# Side-chain choices in a minibinder against a Methanosarcina HTH protein

The site on this helix-turn-helix (HTH) DNA-binding protein from Methanosarcina posed a mixed chemical problem: a binder had to cover aliphatic side chains while accommodating charged groups beside them, which are costly to remove from water. All structures and binding effects described here were computed, not measured.

Target sequence: MVSLTIEELEALRLVDIEGLRQEDAATRVGVPRRAFWEDLKAARMKVALALSTGKAIEIKGGNYIRIETADTNEDADKMLTREKEI

Starting binder, 68 residues: HNALNLTPAELDVLQRALSPVTKNFLLIVRLKAKGVSKKSPAMRLLMRKLKRALRNAKRVMRKIKASQ

Computed backbone of the complex, before any changes:
């Protein structure tokens, strides 16, 4: 199971749904631009890897979503491992 | 296959490929919260877009790895 923090969810919403520039989104949530960008990068990768491996995504205080994508488990694990090594 | 070194350009390409994945995932979550059936045309369309976005992101990662 992969967990998204409230901060990660807000970063995804502001940028990927609402289309704010990262600079503007960071200002809205009150964090430095670089910290916001790191949260956004991690959140995007986290979602992609969880979906590719068929893991549930925990959201907002224990709610969770599982979406069956079935065909990419091995590649998702490799992406997560390489991201951590950076 | 050990360390993944992304140039700024490669990172930008990957992040652009990942954005549709998260967008479609969150839209699906939003529709599920509203009680929309997974069999509805809207939900089925978002699932297709999500799966396509995932395949594209994987293809982008493979291209980046192949150029290293």

In the starting model, the binder's first helix faced both the charged patch around target D16 and R44 and the hydrophobic surface around target V47, L51 and I67. Its second helix also rested against that surface. Each step was compared with the incumbent, the best design up to that point.

## Step 1: S19W

Binder S19, in the first helix, hydrogen-bonded to target D16. Tryptophan there was predicted to be very harmful, and the complex could not be modelled reliably. The indole was probably too large for the space beside D16.

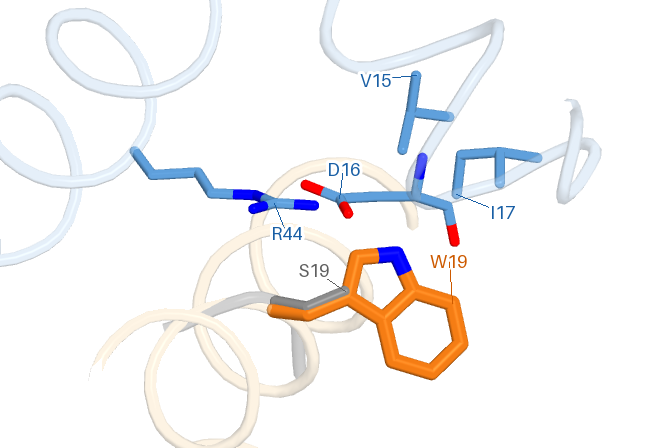
S19W laid onto the earlier pose near target V15, D16, I17 and R44, with the old side chain gray, the new one orange and target residues blue. Throughout, dashed lines are the polar contacts of just the one model drawn; a bond that most other predictions lack is treated as absent in the text.

## Step 2: H1M

The binder's N-terminal H1 had no consistent partner on the target. The methionine variant came out behind in the prediction. Its placement was uncertain, and the contacts offered no explanation.

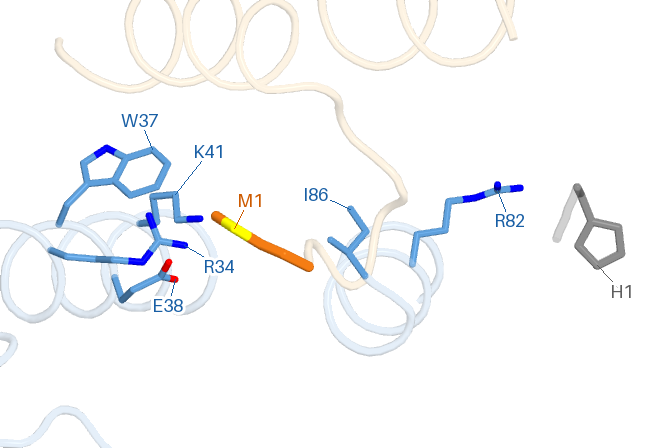
H1M laid onto the earlier pose, with target R34, W37, E38 and K41.

## Step 3: T22F/K65Y

Binder T22 sat against target L12, R44 and V47 and hydrogen-bonded to D16, while binder K65, in the second helix, made no lasting contact. Together the changes were predicted to destabilize the complex severely, and no dependable binding mode emerged. Replacing a small hydroxyl-bearing residue with a ring was the likelier cause, though neither change was tested alone.

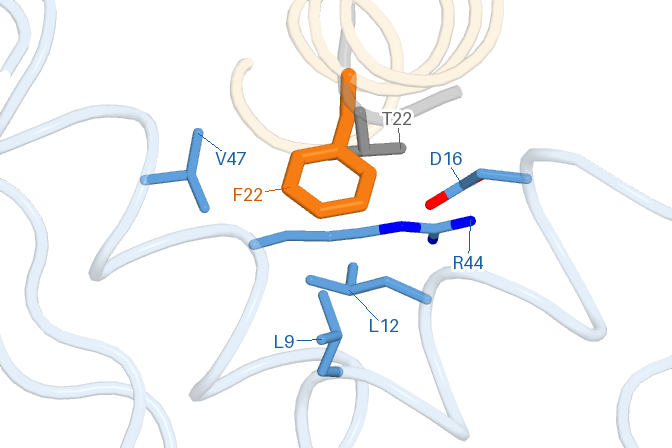
T22F among target L9, L12, D16, R44 and V47.

## Step 4: N2P/K38D

Binder N2 and K38 lay in loops, neither steadily touching the target. This pair was predicted to be helpful, and the variant became the incumbent. The new residues also stayed off the interface, although binder K58 now met target M79. Proline may have restrained the terminus, or aspartate may have eased repulsion within a very basic binder; their effects could not be separated.

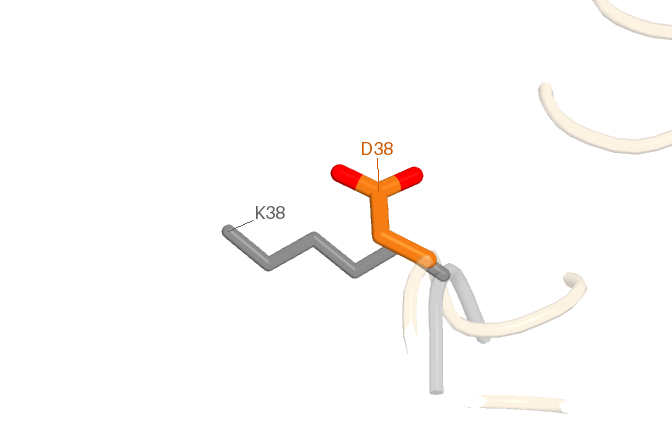
K38D, with no target residue close enough to draw.

## Step 5: M47W

From the second helix, binder M47 leaned on target I67. Tryptophan came out far behind in the prediction, with no trustworthy placement. A flexible methionine could presumably adapt to a gap that a rigid indole could not.

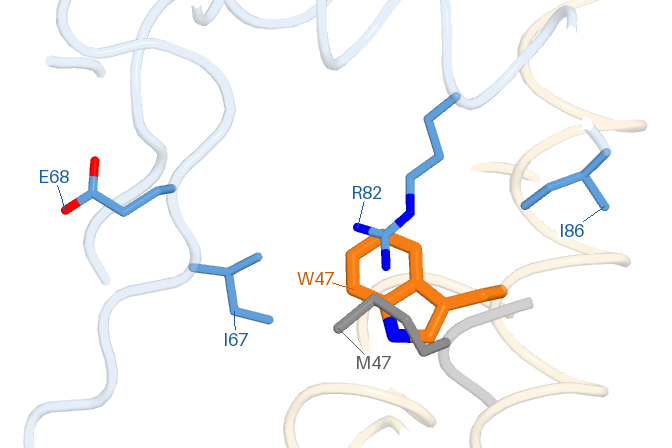
M47W beside target I67, E68, R82 and I86.

## Step 6: S19G

This change removed the binder hydroxyl that bonded to target D16. It was predicted to be harmful. G19 only grazed target D16 and R44, although binder Q15 gained a backbone hydrogen bond with R44. The missing hydroxyl and glycine's poor helix propensity could both have mattered. With tryptophan also disfavored, a small polar residue seemed to suit this position.

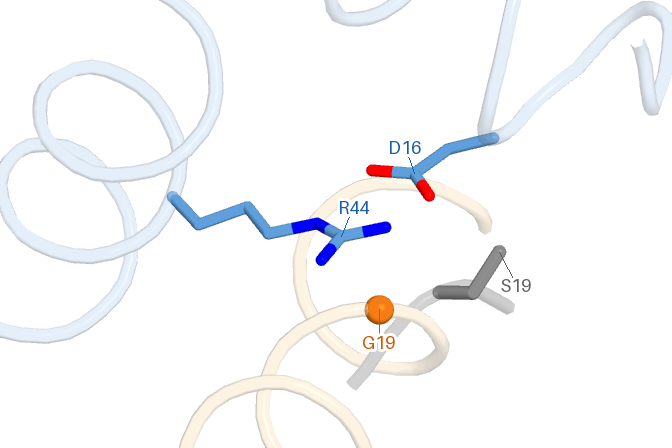
S19G beside target D16 and R44.

## Step 7: L18F

Binder L18, in the first helix, lay against target R44 and M45. Phenylalanine was predicted to destabilize the complex greatly, leaving the binder's position unresolved. Both residues are hydrophobic, so size or shape was the probable difficulty.

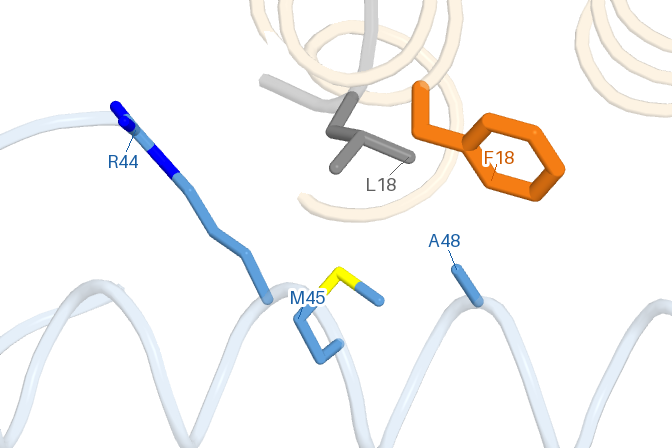
L18F with target R44, M45 and A48.

## Step 8: E10Q

Binder E10, early in the first helix, had no persistent target contact. Glutamine came out ahead in the prediction and was carried forward. Q10 found no partner either, so any benefit from removing the charge was presumably indirect.

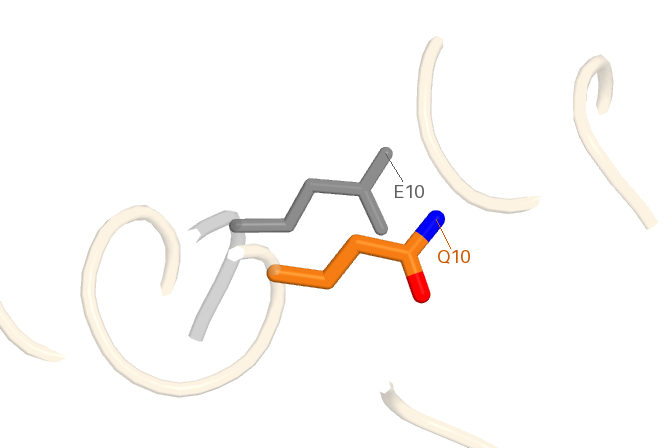
E10Q, with no target residue near enough to show.

## Step 9: V29L/K51M

Binder V29 touched target I65, while binder K51, on the second helix, brushed target E68, T69 and T72. The double change was predicted to be harmful. L29 still reached I65 and M51 settled against T69, but binder L54 lost its contact with T69. Methionine may have displaced that neighbor, though the larger leucine could also have contributed.

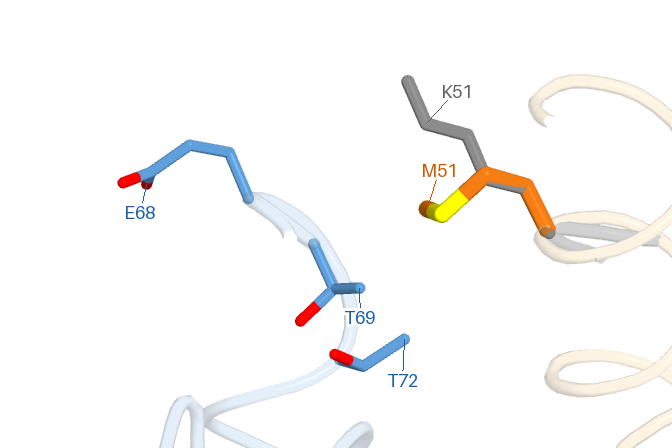
K51M near target E68, T69 and T72, with the old binder laid onto the new pose.

## Step 10: L6P

Binder L6 lay in the N-terminal loop without a regular target partner. Proline was predicted to stabilize the complex and joined the incumbent. P6 itself stayed off the interface, but binder H1 now touched target L49, and binder L54 reached target A48. A stiffer loop may have helped position the terminus.

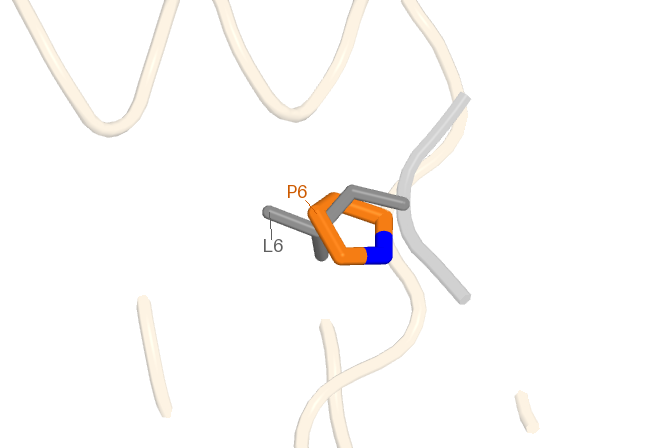
L6P, with the old binder laid onto the new pose and no target residue close enough to draw.

## Step 11: F25H/R59Y

Binder F25 nestled among target V47, L51, I57, I65 and I67; binder R59, in the second helix, had no stable contact. In the prediction this variant came out far behind, and it lacked a well-defined binding mode. A polar imidazole probably suited the hydrophobic pocket poorly, but a contribution from R59Y could not be excluded.

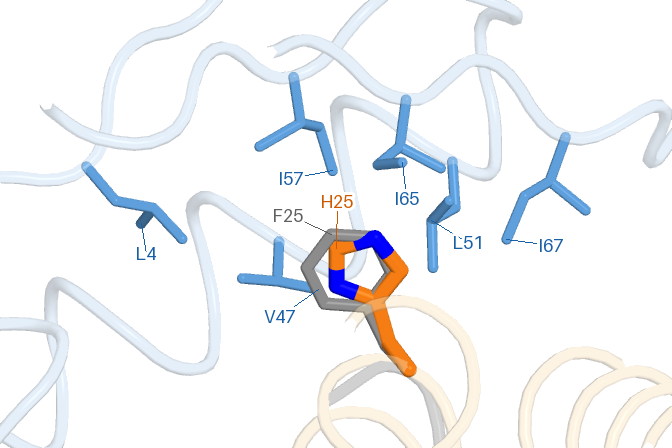
F25H laid onto the earlier pose among target L4, V47, L51, I57, I65 and I67.

## Step 12: R55K

Binder R55, in the second helix, rested on target T72. Lysine was predicted to be harmless but no improvement, so arginine stayed. K55 did not hold that contact, and the salt bridge between binder K51 and target D71 also disappeared. These interactions with the target's loop apparently contributed little.

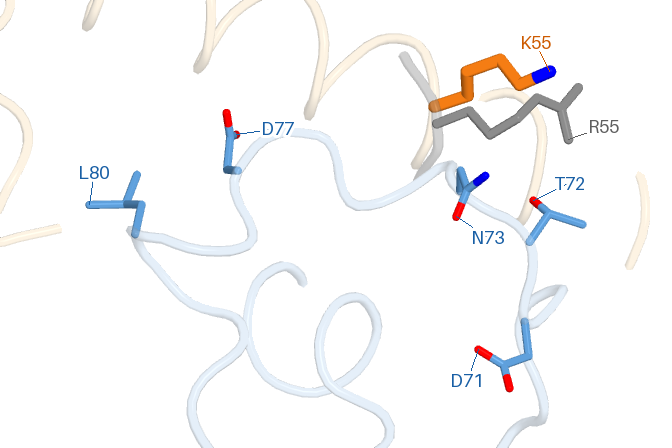
R55K near target D71, T72, N73, D77 and L80.

## Step 13: K23Y

In the first helix, binder K23 lay against target D16. The change to tyrosine was predicted to destabilize the complex. Y23 touched target I17 instead, while binder H1 lost target L49 and binder K51 lost its bridge to target D71. Removing a positive charge beside D16 may have cost more than the ring returned.

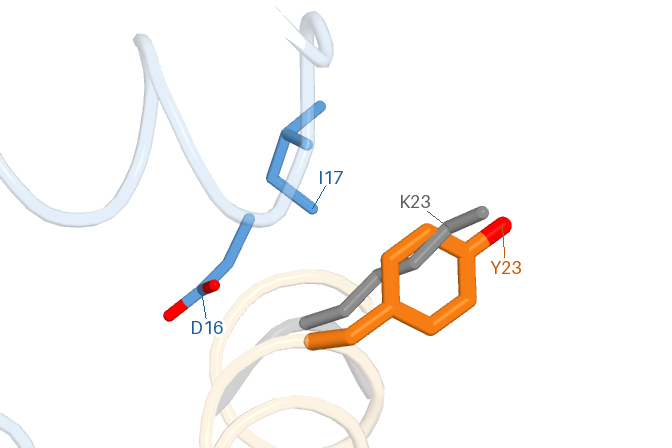
K23Y beside target D16 and I17.

## Step 14: F25Y

This change added a hydroxyl to the binder ring surrounded by target V47, L51, I57, I65 and I67. It was predicted to be very harmful. The binder shifted, and Y25 kept those neighbors except I65. Binder L26 reached target L9, and binder K51 lost its salt bridge. The pocket likely had neither room nor a hydrogen-bond partner for the hydroxyl, consistent with the histidine variant's outcome.

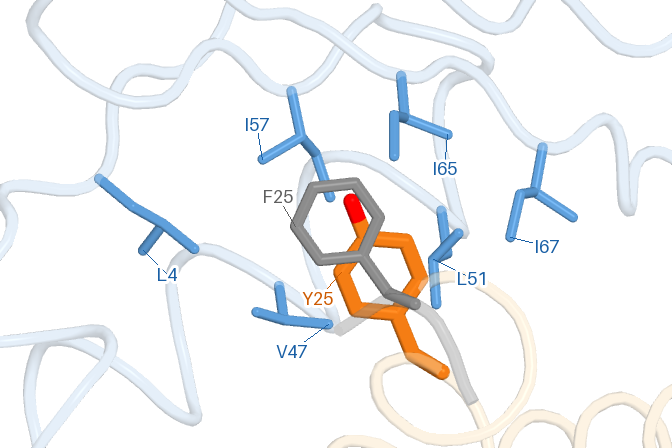
F25Y among target L4, V47, L51, I57, I65 and I67.

## Step 15: R59K

Binder R59 had no sustained contact with the target. Lysine came out about level in the prediction and was not retained. K59 likewise had no partner, and a new hydrogen bond from binder K58 to the backbone of target T72 brought no evident advantage.

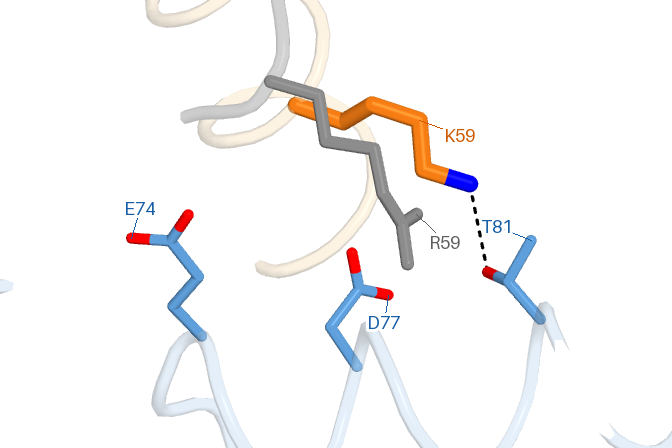
R59K with target E74, D77 and T81.

## Step 16: R59N

Asparagine removed the charge from the same non-contacting binder position. The change was predicted to be harmless, without benefit, and the incumbent stood. N59 remained off the interface, binder K58 met target S52, and binder K51 lost its bridge to target D71. Neither that bridge nor a charge at position 59 seemed necessary.

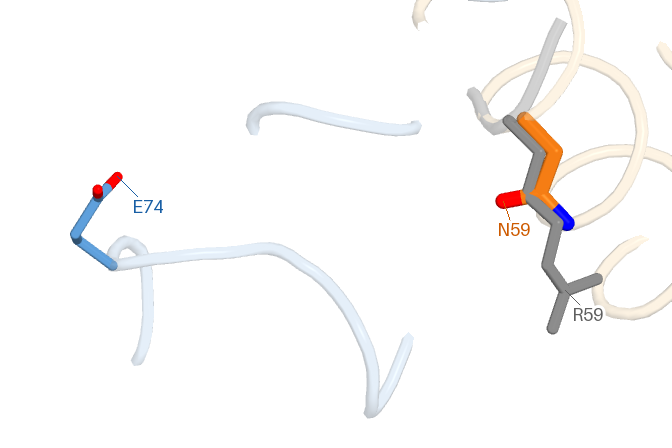
R59N with target E74.

## Step 17: L4R/K23N

Binder L4, in the N-terminal loop, skimmed target M45, and binder K23 touched target D16. The pair was predicted to destabilize the complex strongly. R4 had no steady partner, while N23 hydrogen-bonded to the backbone of D16. The binder moved, parting its H1 from target L49 and its L11 from target K41. Lost charge beside D16 would fit the K23Y outcome too, but the new arginine may also have disturbed the terminus.

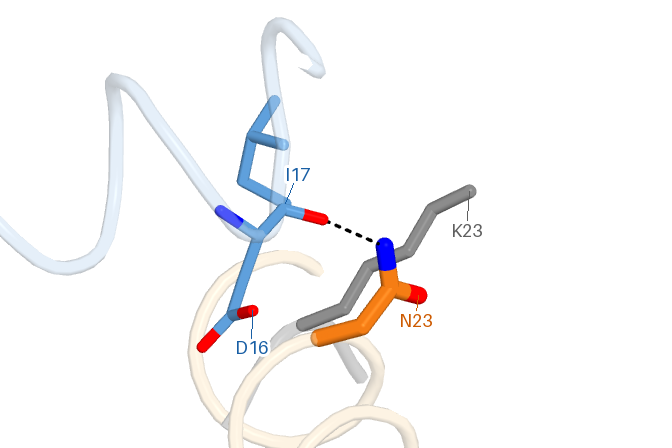
K23N beside target D16 and I17.

## The resulting design: N2P/L6P/E10Q/K38D

The best design overall was the incumbent from step 10, which came out far ahead of the start in the prediction and had a confidently modelled interface.

Final sequence: HPALNPTPAQLDVLQRALSPVTKNFLLIVRLKAKGVSDKSPAMRLLMRKLKRALRNAKRVMRKIKASQ

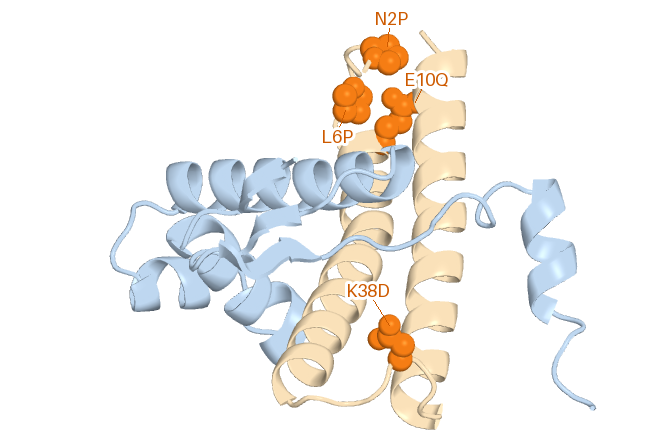
The final complex, with the target pale blue, the binder pale orange and side chains that differ from the start as orange spheres.

## What this target wanted from a binder

The predictions favored preserving the first helix's binding face: phenylalanine at binder position 25 for the hydrophobic pocket, leucine at 18 against target R44 and M45, and serine at 19 and lysine at 23 beside target D16. Binder T22 also supplied a hydroxyl to D16, though it was changed only in a pair. On the second helix, flexible methionine was preferred at 47. Binder L11, Q15, L26, L50 and L54 contributed further contacts but were never varied.

The predictions disfavored bulkier aromatics at binder positions 18, 19 and 47, glycine at 19, tyrosine at 23 and added polarity at 25, while largely ignoring the salt bridge to target D71. The favored changes all lay outside the contact face, suggesting that loop rigidity and surface charge offered more room for predicted gains than larger side chains at the interface.